Q: The target is the bacterial small ribosomal subunit protein bS6: MNTYETVLIASSKLADNSVLDLQKKIETVLNKHQGKITQWDDWGNRKLSYKIKKENTGHYVCMNYTASPTVIRELEQSLKFNDDILKYLTIRLKGEKQ

The starting minibinder is: QKRIRAFLENRAARQRALVLLLQLYLPIEEEEAPERVLSEEEFEKIMERLYNNKEEFKKRYERYAKKHGLDYKEADEIFAELQ

Predicted starting complex, target first:
Amino acid sequence: MNTYETVLIASSKLADNSVLDLQKKIETVLNKHQGKITQWDDWGNRKLSYKIKKENTGHYVCMNYTASPTVIRELEQSLKFNDDILKYLTIRLKGEKQ
Amino acid sequence: QKRIRAFLENRAARQRALVLLLQLYLPIEEEEAPERVLSEEEFEKIMERLYNNKEEFKKRYERYAKKHGLDYKEADEIFAELQ
């Protein structure tokens, strides 16, 4: 079980319920293999440094979570193919002190 | 350098660096990895390169931002914290 931090940028056109739905989808993927979100920081809308999918604004979320190597790959696929997610970047943190 | 290692340990600084990488650095560097998951070692190497070449990177980003009409002041704040 590894610890990760992901910054993602969602479409600024999403309603607040849809951001909550995104969080629930991510939780579902993580919980499949005993992972969990440990922190979800909603940073709100920010200007983008360049247009992504014709949007100049993105909804930033920073989340911390635990996941197995198998689950992180499944999550990455879920993020990559979700049309509501403009960009994301994940860092694997130094192992959790168990 | 100690500053880069402390960067990984300071959550707020790490988060600002991830934003820098995601929005400011990656669009102007063609070395973007196909996968969007970085190990701590990979993150540390990228940040070390940025720190050791920060004036050159700032000039490239400023040129890029002016060309595309973008706000580039966030990068200065992140680079100031790398000192």

A: Every structure and outcome here is computed, and none is measured.

Q: Binder E35, in the strand, grazes target E76, and Y64, in helix 3, grazes target S49 and Y50. Would you expect E35G with Y64F to loosen the hold?

A: No, the predicted hold tightens, and both swaps are kept. F64 rests against target Y50, while the binder's loop gains backbone hydrogen bonds to target K87. Glycine may help that loop settle, though neither swap is tested alone.

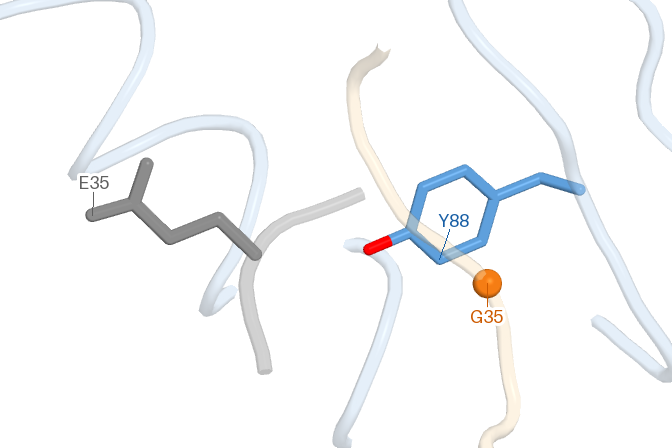
E35G near target Y88, with the old binder laid onto the new pose; old side chains are gray, new ones orange and target residues blue. These views use one predicted model apiece and draw its polar contacts as dashes; the text counts only contacts that most of the models share.

Q: Binder Q15, in helix 2, lies against target W43 and C62, while K45 has no lasting contact. If the Q15R, K45D variant were made, would it lose grip?

A: No, its predicted grip tightens, making it the best design so far. R15 keeps those contacts, forms salt bridges with target E5 and D41, and hydrogen-bonds to target N64, partly taking over from binder R11. Arginine probably suits this acidic patch; D45 stays off the interface.

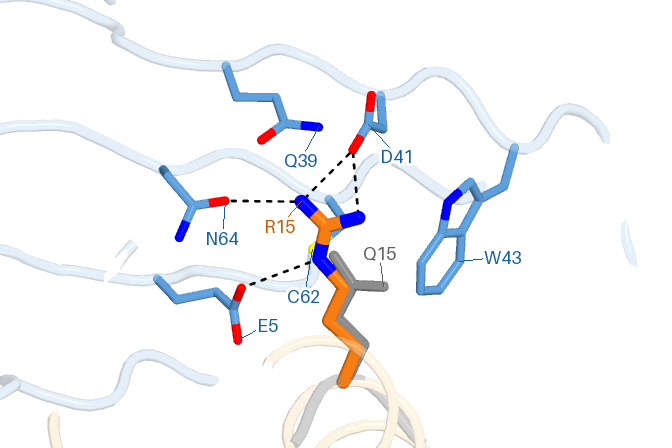
Q15R with target E5, D41, W43, C62 and N64.

Q: Binder P27 and Y72 touch target Y50, and K73 brushes target K47 and S49. Binder L38 rests on target L89 and pairs its backbone with target T90 and R92. Describe the binding consequence of P27E, L38D, Y72L and K73T.

A: Decline, predicted to be large, so the swaps are dropped. No reliable binding mode emerges. A charge beside nonpolar target L89 could be costly, but any of these swaps may contribute.

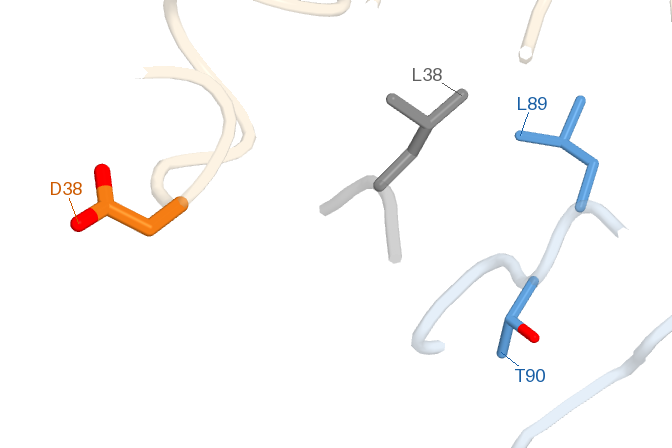
L38D near target L89 and T90, with the variant laid onto the earlier design's pose.

Q: Binder L21 touches target L89, A33 and R36 make backbone bonds to target K87 and T90, and S39 skims target I91 and R92. Tell me if L21M, A33M, R36M and S39D compromise binding.

A: Yes, predicted binding weakens, and they are left behind. The methionines preserve the old contacts and D39 pairs with target R92, although binder E41 loses its salt bridge to target K94. The contacts offer no clear explanation.

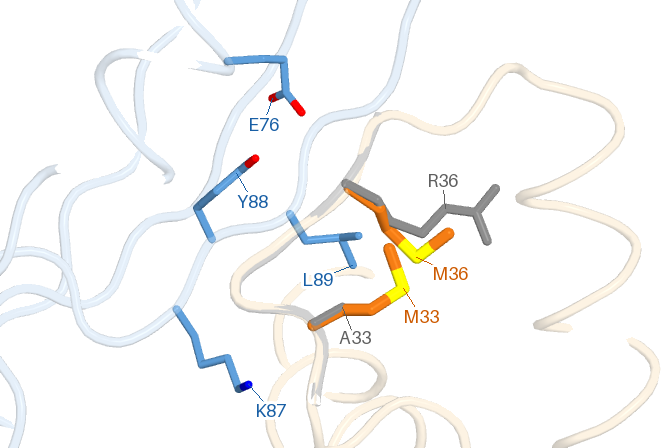
R36M and A33M with target E76, K87, Y88 and L89.

Q: Binder L26 grazes target Y88 and L89. Binder E40, in helix 3, lies along target L93 and K94 and forms a salt bridge with target K97. Would you expect L26Y with E40T to loosen the hold?

A: Yes, the predicted hold loosens greatly, and neither stays. Y26 sits on target L89, but T40 trades the glutamate's contacts for a hydrogen bond to the backbone of target R92. Losing an acid beside those lysines plausibly hurts.

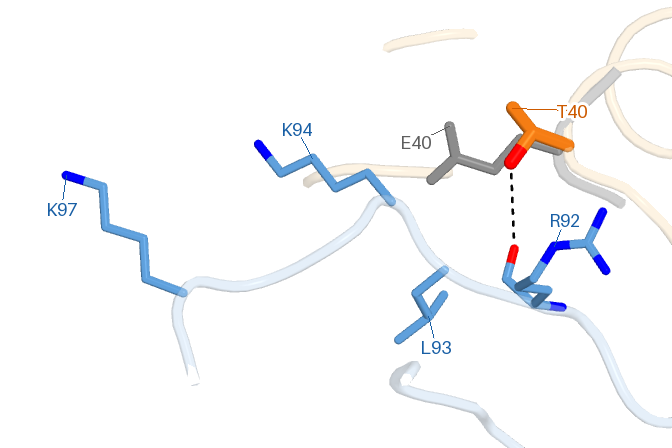
E40T with target R92, L93, K94 and K97.

Q: Binder L18, in helix 2, nestles among target E5, V7, L89 and I91, and V37, in the strand, touches target E76 and T90. Binder S39 skims target R92, and E81 skims target R46. Would an L18A, V37L, S39E, E81A variant lose grip?

A: Yes, its predicted grip loosens sharply, and it is discarded. L37 adds target Y4 and E39 forms a salt bridge with target R92, but A18 hardly reaches its neighbours. Underfilling that largely nonpolar site probably outweighs the gains.

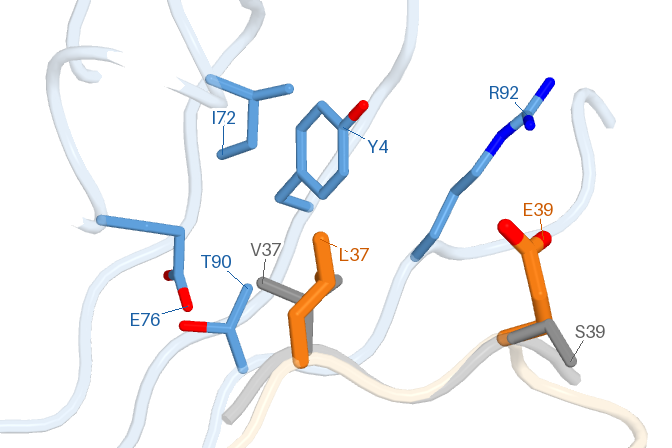
V37L and S39E with target Y4, I72, E76, T90 and R92.

Q: Binder L38 rests on target L89, E41 pairs with target K94, Y61 hydrogen-bonds to the backbone of target S49, and K73 brushes target K47 and S49. What do L38Y, E41D, Y61F and K73L do to binding?

A: Decline, as predicted for the set, which is dropped. Y38 and D41 keep the old contacts, and L73 settles against target K47 through S49. F61 touches target S49 and Y50 but lacks the hydrogen bond, a possible cost in an otherwise unexplained result.

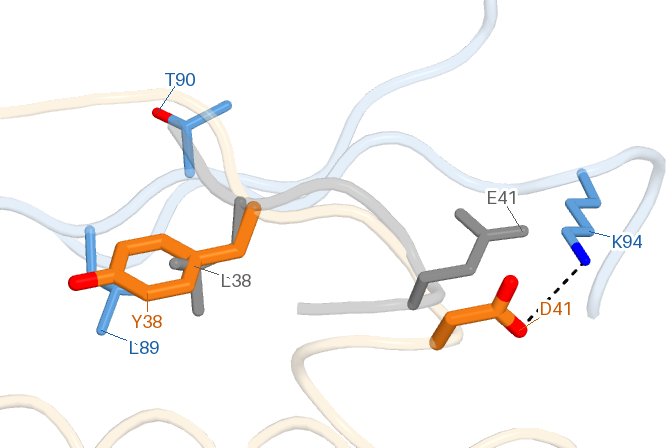
L38Y and E41D with target L89, T90 and K94.

Q: In the binder's loop, E31 makes a backbone bond to target K87, while P34 touches target K80 and pairs its backbone with target Y88. Tell me if E31K with P34R compromises binding.

A: Yes, predicted binding suffers, so neither is kept. K31 loses contact, although R34 hydrogen-bonds to the backbone of target K80, N82 and I85. Added positive charge near target lysines, or losing proline's stiffness, may be responsible.

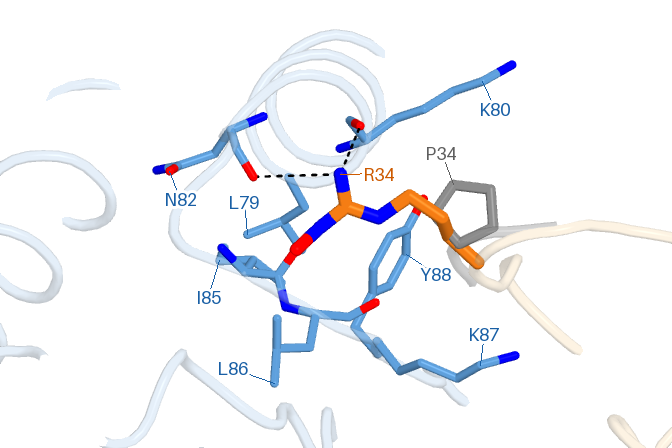
P34R with target K80, N82, I85 and Y88.

Q: Binder V37 touches target E76 and T90, and D71 grazes target K47. Would you expect V37F with D71S to loosen the hold?

A: Yes, the predicted hold is much looser, and both are dropped. F37 also reaches target I72, but S71 loses contact and binder E40 loses its salt bridge to target K97. The ring may be too bulky here, though its effect is not isolated.

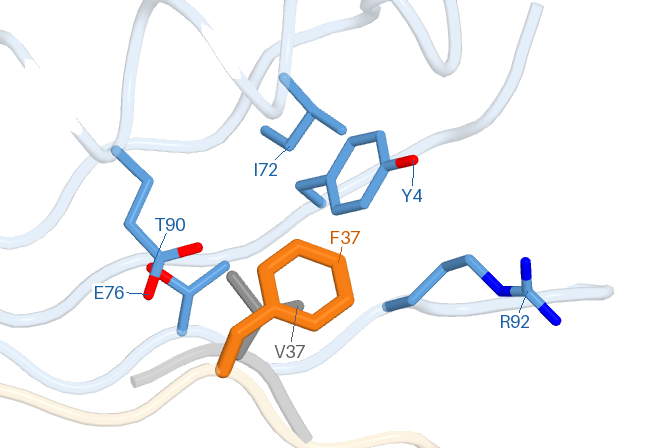
V37F with target I72, E76 and T90.

Q: Binder Q23, in helix 2, touches and hydrogen-bonds to target S49, and E40 pairs with target K97. Would a Q23L, E40Y variant lose grip?

A: Yes, its predicted grip is far weaker, and it goes no further. L23 shifts to target I9 and Y50, and Y40 lies against target I91, L93 and K94. The new packing apparently cannot replace the lost polar contacts.

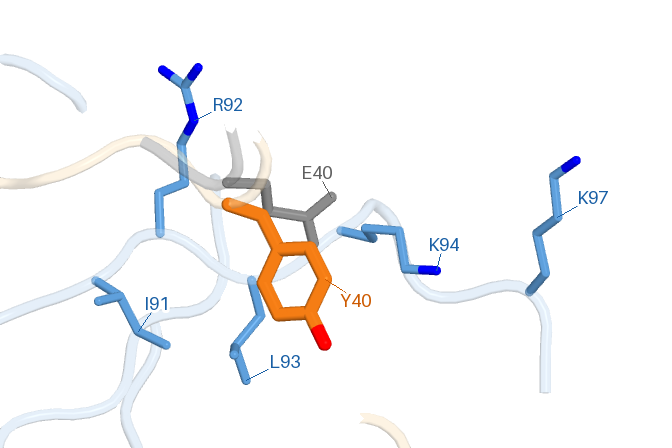
E40Y with target I91, L93, K94 and K97.

Q: Binder R14 forms a salt bridge with target E5, and L18 sits among target V7, L89 and I91. Binder Q23 and A33 make backbone bonds to target S49 and K87. Give a verdict on the effect of R14F, L18Q, Q23N and A33D on binding.

A: Decline, in the prediction, and none is retained. N23 hydrogen-bonds to target Y60, and D33 pairs with target K80. However, F14 gives up the salt bridge, and Q18, despite bonding to the target's backbone, puts a polar group among nonpolar ones. Either could cost affinity.

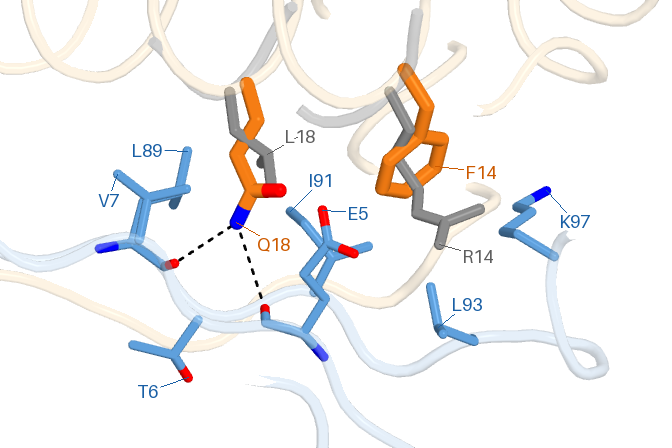
L18Q and R14F with target E5, V7, L89, I91 and L93.

Q: In the binder's strand, R36 pairs its backbone with target T90, and V37 touches target E76 and T90. Tell me if R36K with V37P compromises binding.

A: Yes, predicted binding falls, and both are dropped. P37 touches target Y4, I72 and T90, but K36 loses the backbone pairing. Proline fits poorly in strands and probably distorts this one.

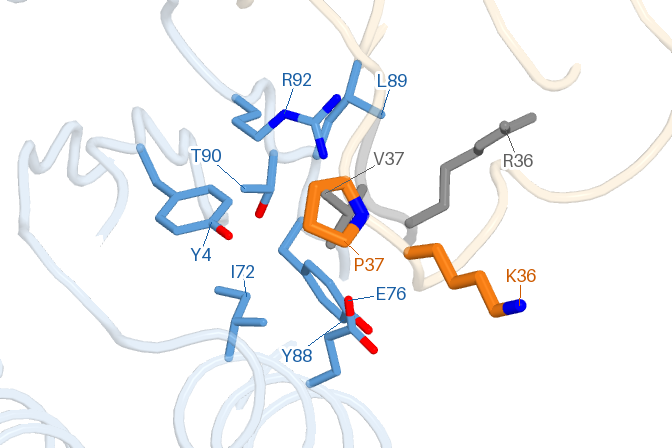
V37P and R36K with target Y4, I72, E76 and T90.

Q: Binder R11 hydrogen-bonds to target Q39 and touches target Q98. Binder V19 rests on target W43, L21 rests on target L89, and E81 skims target R46. Would you expect R11H, V19A, L21M and E81D to loosen the hold?

A: Yes, the predicted hold loosens greatly, so they are set aside. M21 keeps its contact, but H11 only grazes target E5, A19 scarcely reaches target W43, and D81 touches nothing steadily. The shorter side chains probably leave helix 2 less well anchored.

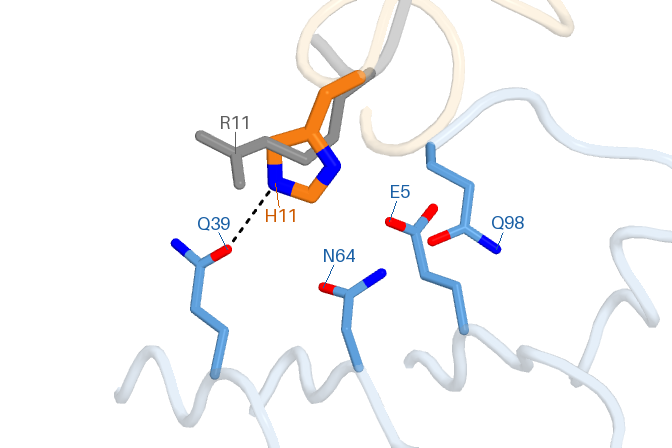
R11H with target E5, Q39, N64 and Q98.

Q: Binder L21 rests on target L89, and F43, in helix 3, rests on target I91. Would an L21F, F43I variant lose grip?

A: Yes, the predicted loss is large, and neither is kept. The complex cannot be modelled with confidence, so no contacts explain it. Reshaping these nonpolar side chains might disturb the interface or the binder's own fold.

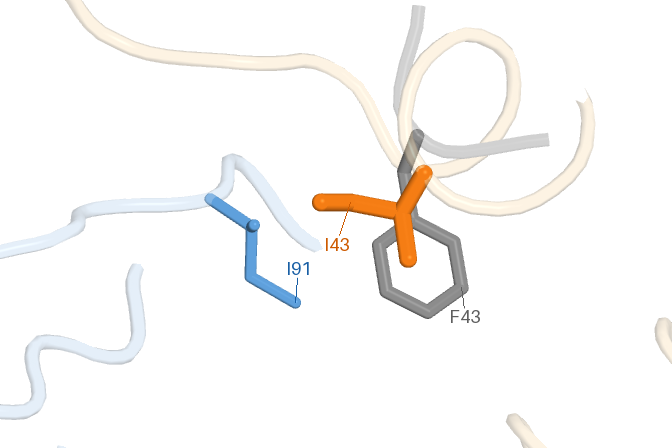
F43I near target I91.

Q: Binder E30 grazes target K87, A33 makes a backbone bond to it, E40 pairs with target K97, and Y72 touches target Y50. How do E30Q, A33S, E40Q and Y72I affect binding?

A: Decline, predicted to be steep, and all are dropped. Q30 and I72 have no lasting contact, and S33 loses the backbone bond. Q40 still touches target L93 but has no salt bridge. That hints that charge matters there, although several losses coincide.

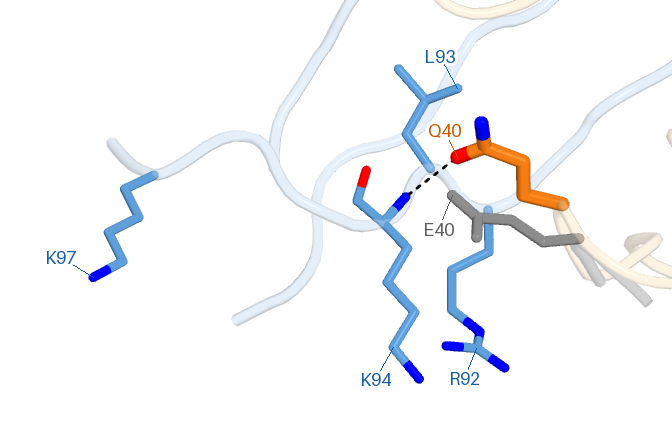
E40Q with target R92, L93, K94 and K97.

Q: Binder L18 sits among target E5, V7, L89 and I91, and E40 lies along target L93 and K94, reaching target K97. Tell me if L18K with E40Y compromises binding.

A: Yes, predicted binding drops sharply, and the pair is discarded. K18 gains a salt bridge to target E5 but leaves target L89, while Y40 loses target L93 and K97. A charge in the nonpolar site and the missing acid probably both hurt.

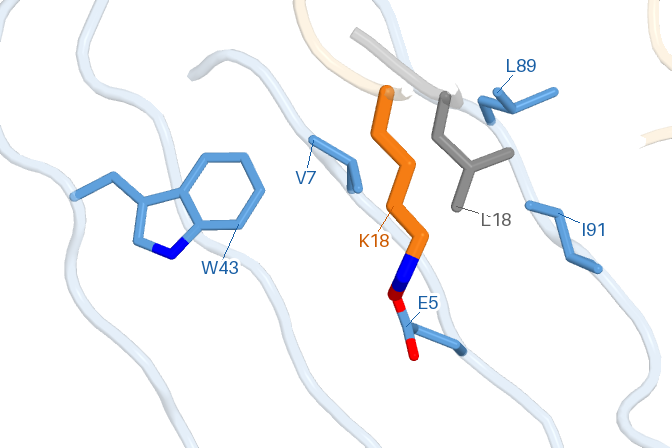
L18K with target E5, V7, L89 and I91.

Q: Binder F43 rests on target I91, and Y72, in a loop, touches target Y50. Would you expect F43Y with Y72L to loosen the hold?

A: Yes, the predicted hold is far looser, and neither stays. Y43 still touches target I91, but L72 loses target Y50. The lost ring contact may matter, as may a hydroxyl added in nonpolar surroundings.

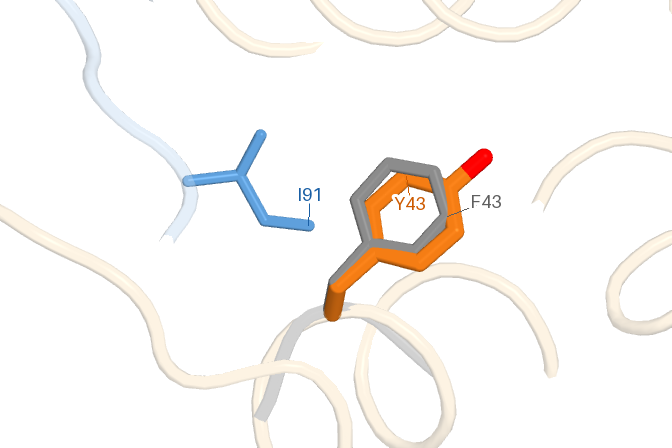
F43Y with target I91.

Q: Binder V37 touches target E76 and T90, S39 skims target I91 and R92, and N52 and L82 have no lasting contact. Would a V37I, S39E, N52T, L82N variant lose grip?

A: No, its predicted grip tightens, and it becomes the best design so far. I37 adds target I72, E39 forms a salt bridge with target R92, and T52 and N82 stay off the interface. Isoleucine may add reach while keeping valine's strand-friendly branching. S39E also appeared in a much weaker variant, alongside L18A, so its own contribution is uncertain.

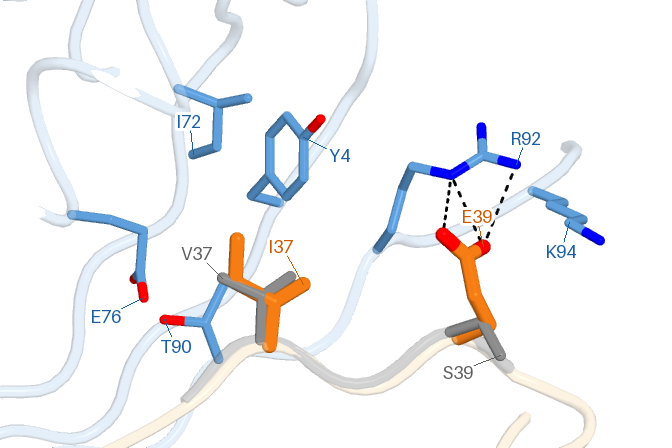
V37I and S39E with target I72, E76, T90 and R92.

Q: Which design is best overall?

A: That last variant, which carries E35G, Y64F, Q15R, K45D, V37I, S39E, N52T and L82N. It has a confidently modelled interface and is predicted to bind far better than the start: QKRIRAFLENRAARRRALVLLLQLYLPIEEEEAPGRILEEEEFEDIMERLYTNKEEFKKRYERFAKKHGLDYKEADEIFAENQ

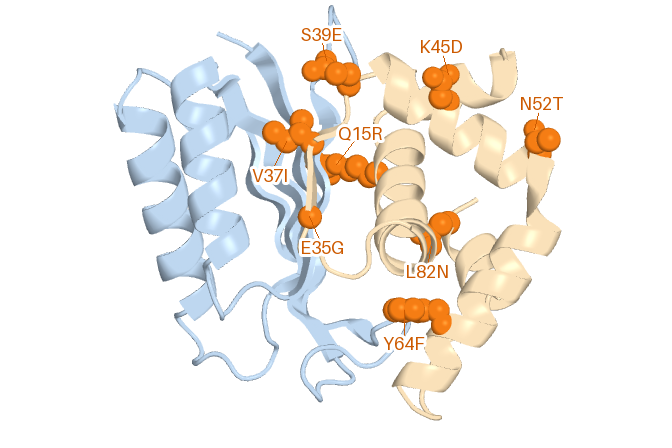
The final complex, with the target pale blue, the binder pale orange and side chains that differ from the start as orange spheres.

Q: What does this target want from a binder?

A: The predictions favor nonpolar side chains at binder L18, L21, L22, L38 and F43, covering the patch formed by target V7, I9, L89 and I91, with binder V19 against target W43. They favor arginines at binder positions 14 and 15 for target E5 and D41, and R11 for target Q39.

They also favor an intact binder strand, with R36 and L38 pairing along target T90 and R92, and a modest branched side chain at 37. Glutamates at binder positions 39, 40 and 41 meet target R92, K97 and K94, while binder F64 and Y72 set rings against target Y50.

Because swaps always came in groups, the cautions are inferences. The predictions argue against small or polar residues at binder position 18, proline or phenylalanine at 37, removing the acid at 40, and replacing F43 or Y72.